The starting design is an 85-residue helical minibinder aimed at the chaperone NapD from Amaricoccus. All the structures and outcomes described here are computed, and none comes from an experiment.

Target sequence: MQSDISTPVSRRSLLGLPDEAPGHISSLIVRCRPESLDTVAACIARLRIAEVAMAATSGKIIVTLETRDEDEIVGAMGAMERMRGVVSVALVFHQTDA

Starting binder sequence: PDELFDEIARVVKESDIESAQRRIQRILNENDPEEQVRALARVAGMLAEEWLEGPGEESERIDQMLAFLYASLPRARREWERENQ

Structure prediction before any mutation:
Amino acid sequence: MQSDISTPVSRRSLLGLPDEAPGHISSLIVRCRPESLDTVAACIARLRIAEVAMAATSGKIIVTLETRDEDEIVGAMGAMERMRGVVSVALVFHQTDA
Amino acid sequence: PDELFDEIARVVKESDIESAQRRIQRILNENDPEEQVRALARVAGMLAEEWLEGPGEESERIDQMLAFLYASLPRARREWERENQ
Repeated sequence: MQSDISTPVSRRSLLGLPDEAPGHISSLIVRCRPESLDTVAACIARLRIAEVAMAATSGKIIVTLETRDEDEIVGAMGAMERMRGVVSVALVFHQTDA
Repeated sequence: PDELFDEIARVVKESDIESAQRRIQRILNENDPEEQVRALARVAGMLAEEWLEGPGEESERIDQMLAFLYASLPRARREWERENQ
């Protein structure tokens, strides 16, 4: 059960399973019509891989994506581009996590 | 005194976005994950106030810097949580 050997090796080797490490972290800027902001932000938040980090009343939204691969990034961007009120979606940062 | 925050806060004001991002990455890598999370959250909050206030001439630069900072937080947060069990 535990018999945990702590310092100095205890942390991760004892836990032993990193099942939620995404392979890619990305940030997008979504621009939408100001009156669509709340609706667009809510729609983005429903995407499992996406999080709305910031939203301005001017219609700018910073979105972060944590995905397994680039295909998921492209798919999410396409979905956002098709939302009513969205003017543009730009990938502004992308990093592989491993 | 929060020297890590102060150092990053100065760099985010630089006009050369790519150079600033590279320097910030180096600074973060020299510090442990807890310090990275704390400093990143503070700098992002500071810059977010400027971002929310309007479209100024530097709006695109601020967009890109915030996006970079917010992308850096998840990695640092997961590493910190891993080290704390």

The binder lays its third and fourth helices across the target's strands. From helix 3, A48, W51 and L52 gather around target M54. Along helix 4, L66 and Y70 cover target I62, A53 and M54, while A67, F68 and A71 meet target V92 and F93. Binder D63 forms salt bridges with target R31 and K60, and binder R75 and R78 pair with target D97 and E66, respectively. Each variant below is made from the best design so far and compared with it.

## Position 66

Binder L66, on helix 4, rests against target I62. Does L66->F move predicted binding up, down or leave it flat?

Down. The variant has no reliable modelled pose, so its contacts cannot be read. A rigid phenyl ring may be too bulky for this spot, and leucine stays.

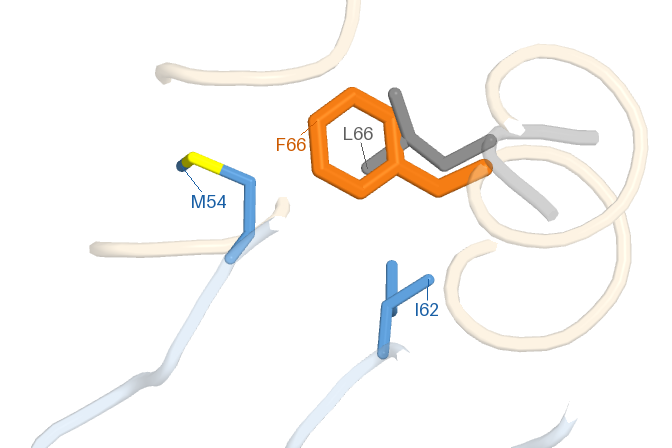
L66->F beside target M54 and I62, with the old side chain gray, the new one orange and target residues blue. Only one of the repeated predictions is pictured each time, with dashes for its possible hydrogen bonds; only those that persist from model to model count as bonds in the text.

## Position 51

Binder W51, on helix 3, lies against target M54, A55, A56, K60 and I62. Does W51->F bring a gain, a loss or no change in predicted binding?

A gain, and F51 is carried forward. Phenylalanine keeps all those contacts except A55, and binder D63 now also packs against target K60. The smaller ring probably covers this largely nonpolar patch while letting its neighbors settle closer.

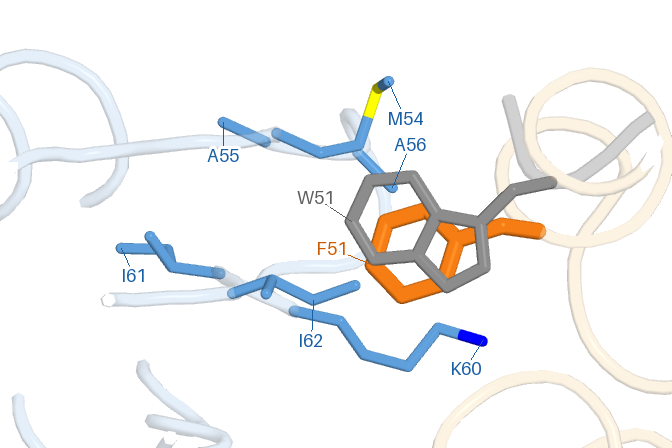
W51->F among target M54, A55, A56, K60, I61 and I62.

## Position 72

Binder S72, on helix 4, makes no lasting contact with the target. Should S72->Q be expected to bind worse than the best design so far?

No, it is predicted to bind far better, and Q72 is adopted. The glutamine only grazes target F93, while binder Q25 gains a hydrogen bond to target Q95. These modest changes hardly explain so large an effect, though glutamine's greater preference for helices may contribute.

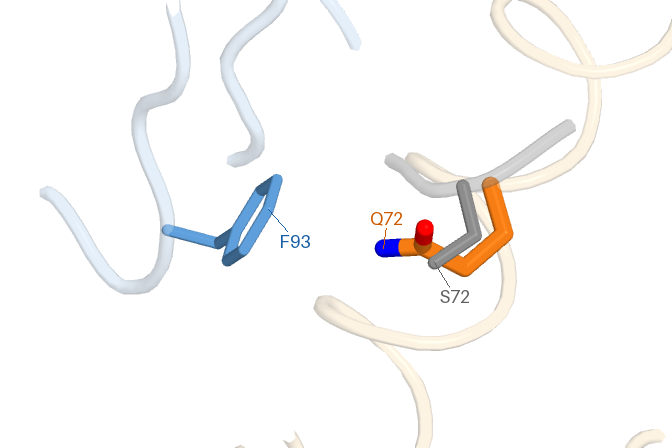
S72->Q next to target F93.

## Position 25

Binder Q25, on helix 2, supplies that hydrogen bond to target Q95. Is the Q25->E variant a weaker or stronger partner in the model?

Weaker, it appears, so Q25 remains. The hydrogen bond disappears, and glutamate merely brushes target F93 and Q95. Unlike glutamine, its charged side chain cannot donate a hydrogen bond and is costly to shield from water, either of which could account for the loss.

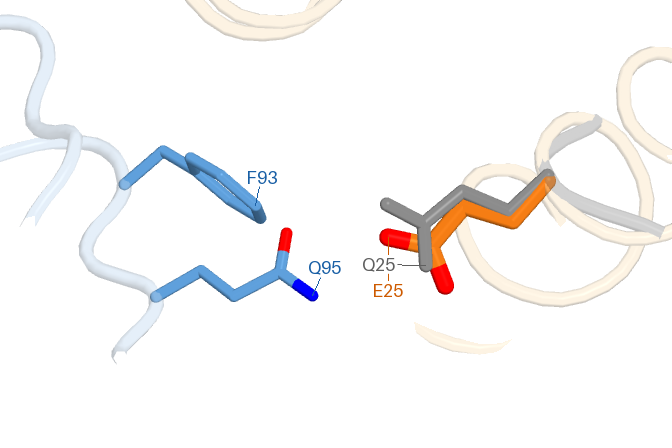
Q25->E near target F93 and Q95, with the old binder laid onto the new pose.

## Position 63

Binder D63, on helix 4, pairs with target R31 and K60 and packs against the lysine. Would you keep D63->E or drop it?

Drop it; predicted binding suffers badly. Both salt bridges survive, and binder R77 gains one with target E51, but the packing on K60 goes, as does binder Q64's contact with target V92. The extra methylene may force the helix to shift to accommodate the same charge pairs.

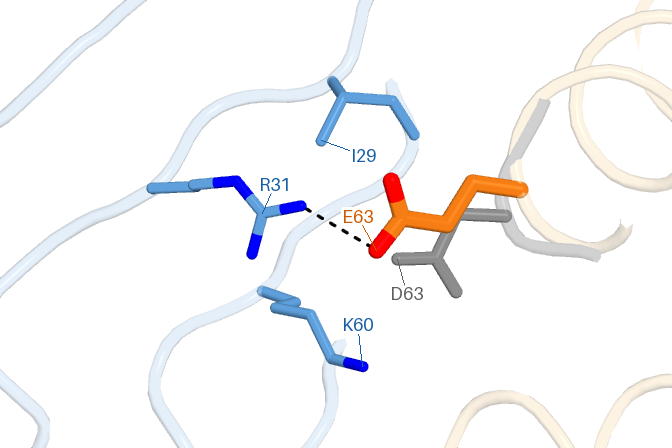
D63->E with target I29, R31 and K60.

## Position 63, second mutation

D63->F puts an aromatic ring in place of the aspartate that bridges target R31 and K60. Is predicted binding up, down or flat?

Down, by a large margin. The ring reaches target I29, M54, K60, I61 and I62, but both salt bridges are gone. Binder F51 loses its backbone hydrogen bond with target K60 and its contact with I62, and binder Q64 leaves target V92. The new packing seemingly cannot repay the lost charge pairing and disturbed neighbors.

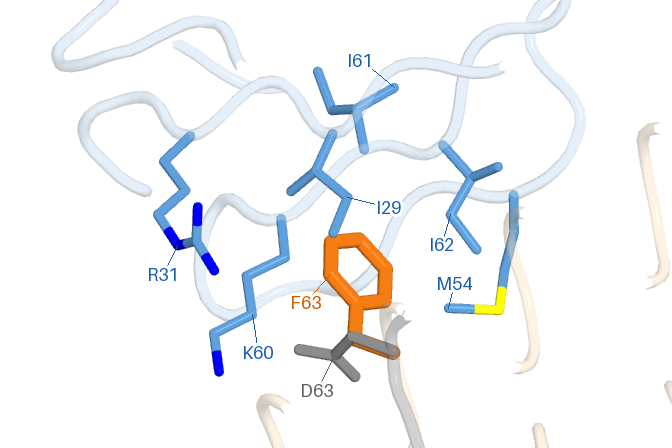
D63->F among target I29, R31, M54, K60, I61 and I62.

## Position 63, third mutation

D63->N offers target R31 and K60 a neutral side chain of nearly the same shape. Does the model show a gain, a loss or no change?

A large loss. Asparagine touches only target I29 and forms neither salt bridge. Together, the three substitutions suggest that this site needs both a negative charge and a short reach, so D63 stays.

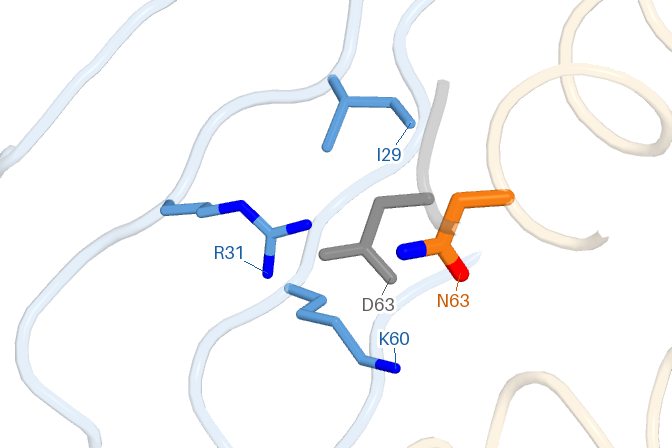
D63->N with target I29, R31 and K60.

## Position 51 again

Binder F51 now covers target M54, A55, A56, K60 and I62 and has a backbone hydrogen bond with K60. Should F51->M be expected to bind worse?

Yes, it is predicted to bind worse, and F51 is retained. Methionine keeps only the contact with target M54. A flexible chain probably cannot span this patch as a flat ring does, and phenylalanine fares best of the three residues tried.

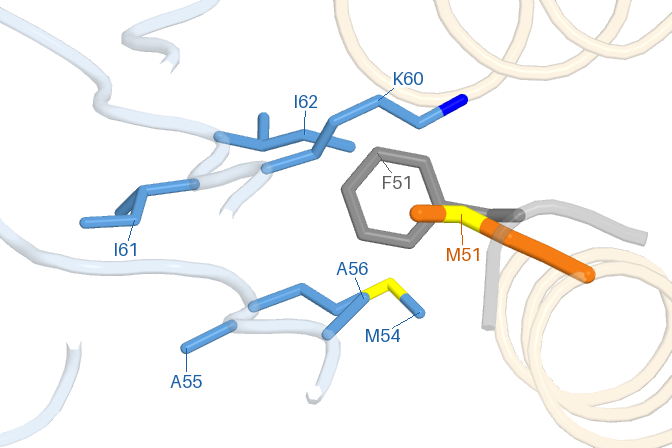
F51->M among target M54, A55, A56, K60, I61 and I62.

## Positions 25 and 70

This variant combines Q25->E with Y70->A. Binder Q25 hydrogen-bonds to target Q95, and Y70, on helix 4, lies over target A53, M54 and I62. Is the result a weaker or stronger predicted partner?

Much weaker, it appears, and neither mutation is kept. E25 just grazes target F93, and A70 scarcely reaches target A53, I62 and T64. Binder F51 loses its backbone hydrogen bond with target K60, although binder R78 picks up target P22. Q25->E alone cost less, which suggests that removing the ring at 70 adds to the damage.

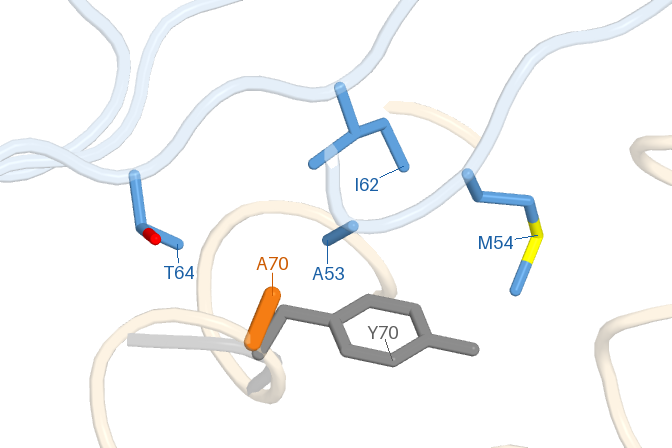
Y70->A beside target A53, M54, I62 and T64.

## Position 72 again

Binder Q72 makes only glancing contact with target F93. Would you keep Q72->Y or drop it?

Drop it; modelled binding suffers. Despite its size, tyrosine finds no lasting contact with the target, so a nearby phenylalanine is no guarantee of ring stacking. The contacts say little more about why glutamine outdoes both serine and tyrosine.

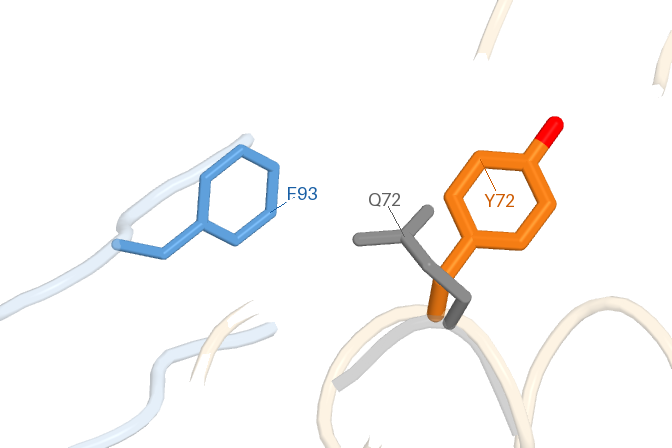
Q72->Y next to target F93.

## Position 81

Binder E81, near the end of helix 4, has no persistent target contact. Does E81->G send predicted binding up, down or leave it flat?

Flat, and E81 stays. Glycine also makes no lasting contact, and new packing of binder L52 on target M54 and binder A67 on target I62 brings no net benefit. Glycine tends to loosen helices, but that may matter little so near the terminus.

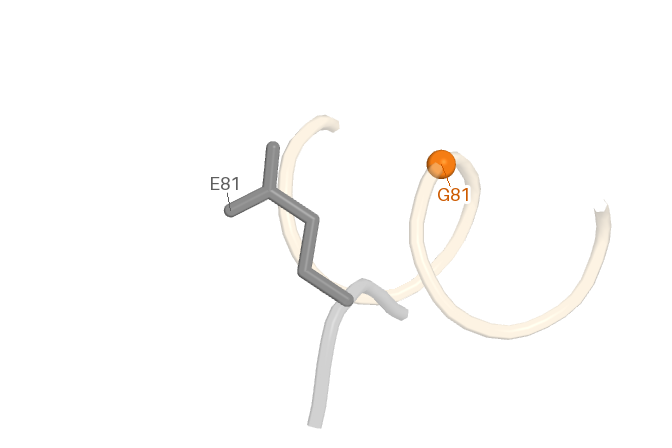
E81->G, with the old binder laid onto the new pose and no target residue close enough to draw.

## Position 67

Binder A67, on helix 4, sits against target V92 and makes a backbone hydrogen bond with target S27. Is a gain, a loss or no change predicted for A67->V?

A large loss, so alanine remains. The model cannot place this variant with confidence. A backbone hydrogen bond implies a close approach to the strands, and valine's branched side chain probably does not fit the gap.

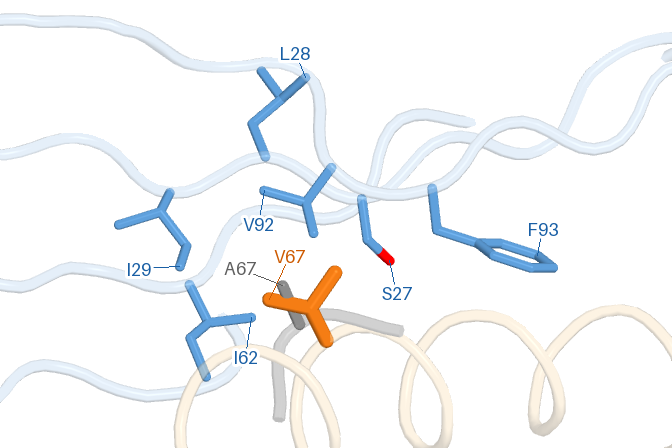
A67->V among target S27, L28, I29, I62, V92 and F93.

## Positions 52 and 70

Here L52->Q comes with Y70->H. Binder L52, on helix 3, touches target A56, while Y70 covers target A53, M54 and I62. Should this variant be expected to bind worse?

No, it is predicted to bind better, and both mutations go forward. Q52 still touches target A56, H70 keeps A53 and M54 but releases I62, and binder L66 gains target M54. A polar residue may suit the edge of the interface at 52, and a compact ring may suffice at 70, but neither mutation is tested alone, so the credit cannot be divided.

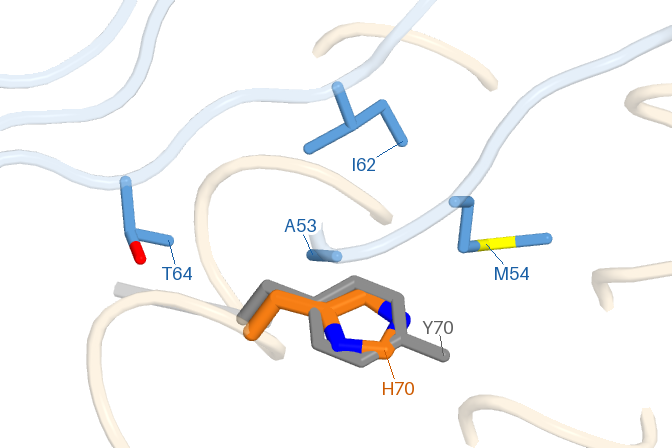
Y70->H beside target A53, M54, I62 and T64.

## Position 74

Binder P74, within helix 4, rests on target E66. Is P74->V a weaker or stronger partner in the prediction?

Stronger, it appears, and V74 is adopted. Valine contacts target I25 and T64 as well as E66. Binder A67 packs on target V92, binder R75 meets target I25, and binder Q72 hydrogen-bonds to target Q95. Valine adds nonpolar coverage and restores the backbone NH that proline lacks, which may seat the whole helix better.

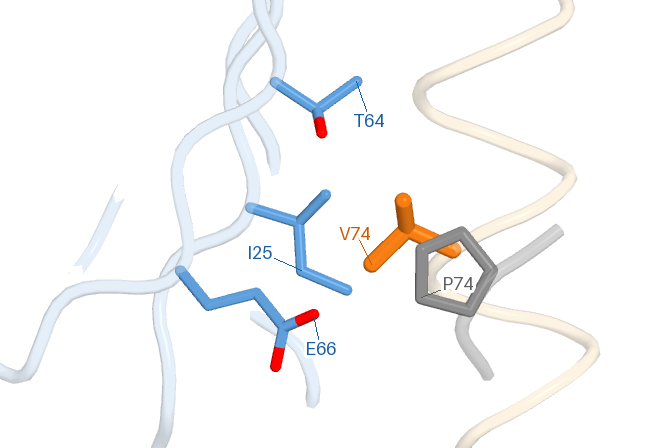
P74->V against target I25, T64 and E66.

## Position 71

Binder A71, on helix 4, touches target F93. Would you keep A71->L or drop it?

Either way; predicted binding hardly shifts, and A71 stays. Leucine extends to target I25, S26, S27 and Q95 while keeping F93, which binder A67 now touches too. There seems to be room here, but covering polar groups may offset the added packing.

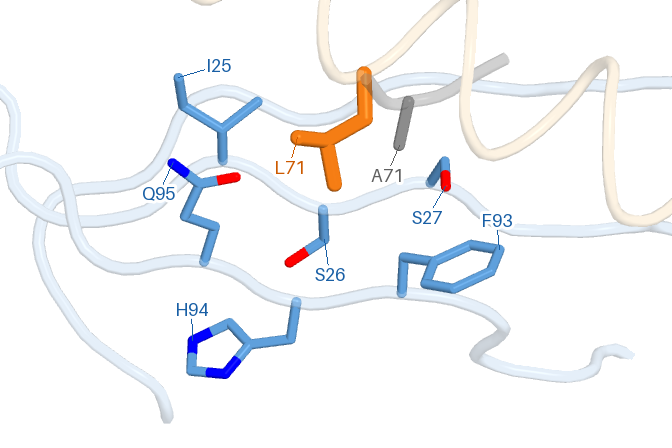
A71->L among target I25, S26, S27, F93, H94 and Q95.

## Position 64

Binder Q64, on helix 4, leans on target V92. With Q64->E, is predicted binding up, down or flat?

Flat, so Q64 is left in place. Glutamate preserves the contact, probably through the methylene groups that both residues share. Binder E79 comes near the like-charged target D97, with no evident net penalty.

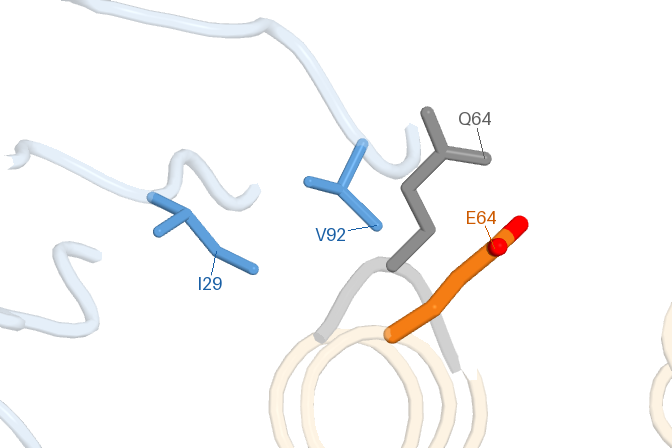
Q64->E near target I29 and V92.

## Position 62

The binder's own I62, on helix 4, has no regular contact with the target. Does I62->V give a computed gain, a loss or no change?

No change, and isoleucine stays. Valine also remains clear of the target, and binder E79 again approaches target D97. Removing one carbon away from the interface apparently matters little.

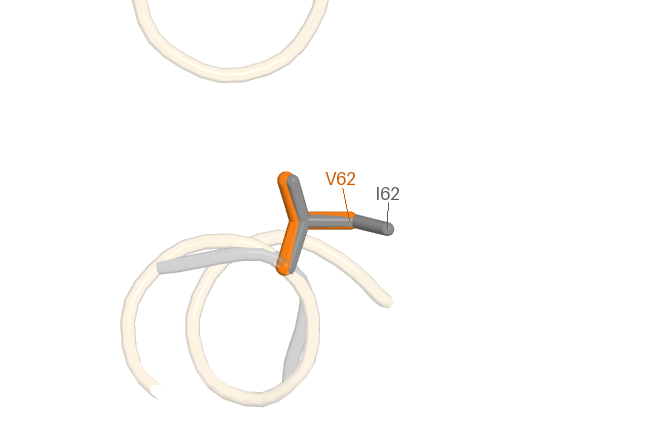
I62->V, with no target residue close enough to draw.

## Position 66 again

Binder L66 now packs against target M54. Should L66->A be expected to bind worse?

No, it is predicted to bind about the same, and L66 is retained. Alanine only skims target I62, but binder A48 meets target M54 and binder D63 meets target I29, perhaps compensating. Binder E79 once more nears target D97. Given the earlier phenylalanine result, this position seems to tolerate shrinking better than added bulk.

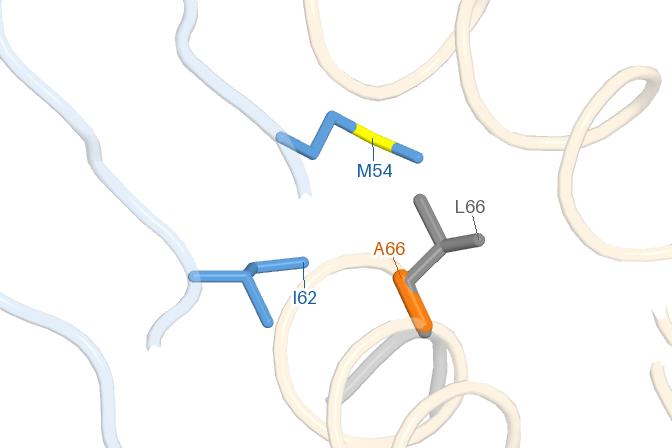
L66->A beside target M54 and I62.

## Position 58

Binder E58, early in helix 4, forms no sustained target contact. Is E58->A a weaker or stronger predicted partner?

Apparently neither, and E58 stays. Alanine makes no sustained contact either, so this side chain probably contributes little to the interface.

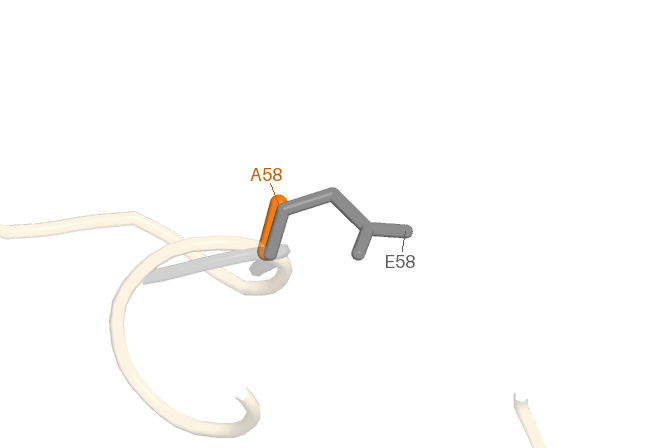
E58->A, with the old binder laid onto the new pose and no target residue close enough to draw.

## The final design

The best design overall carries W51->F, L52->Q, Y70->H, S72->Q and P74->V. It is predicted to bind far better than the start, with a confidently modelled interface.

Final binder sequence: PDELFDEIARVVKESDIESAQRRIQRILNENDPEEQVRALARVAGMLAEEFQEGPGEESERIDQMLAFLHAQLVRARREWERENQ

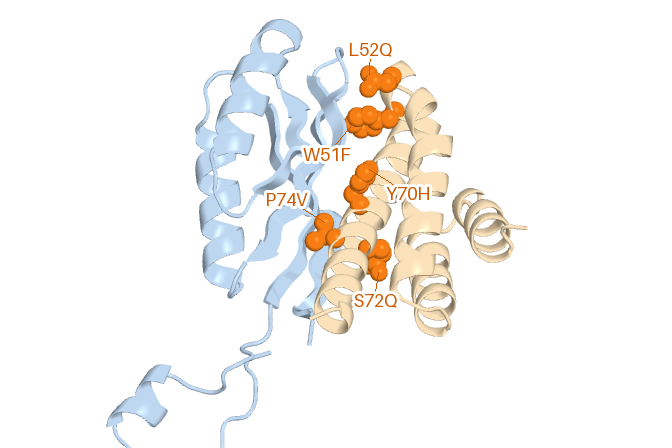
The whole final complex, with the target pale blue, the binder pale orange and the side chains that differ from the start as orange spheres.

The predictions favor a binder that fits closely against the target's strands, with a short acidic side chain, D63, between target R31 and K60. They favor phenylalanine at binder position 51 over the patch from target M54 to I62, a small alanine at 67 against target S27 and V92, and valine at 74 against target I25, T64 and E66. A ring at 70 appears useful over target A53 and M54, with histidine supported only in combination with Q52.

Polar contacts complete the modelled interface. Glutamine is favored at binder position 72, where it ends up hydrogen-bonded to target Q95, and is preferred to glutamate at 25. Binder Q52 bonds to the backbone of target A55, binder S59 bonds to target K60, and binder R78 and R82 pair with target D97, with R78 also reaching E66. The serine and arginines are not tested by mutation.

The predictions argue against lengthening or neutralizing binder D63, adding bulk at 66 or 67, and putting methionine at 51 or tyrosine at 72. Positions 58, 62, 64, 71 and 81 tolerate the substitutions tried, and extra contacts alone do not ensure stronger predicted binding.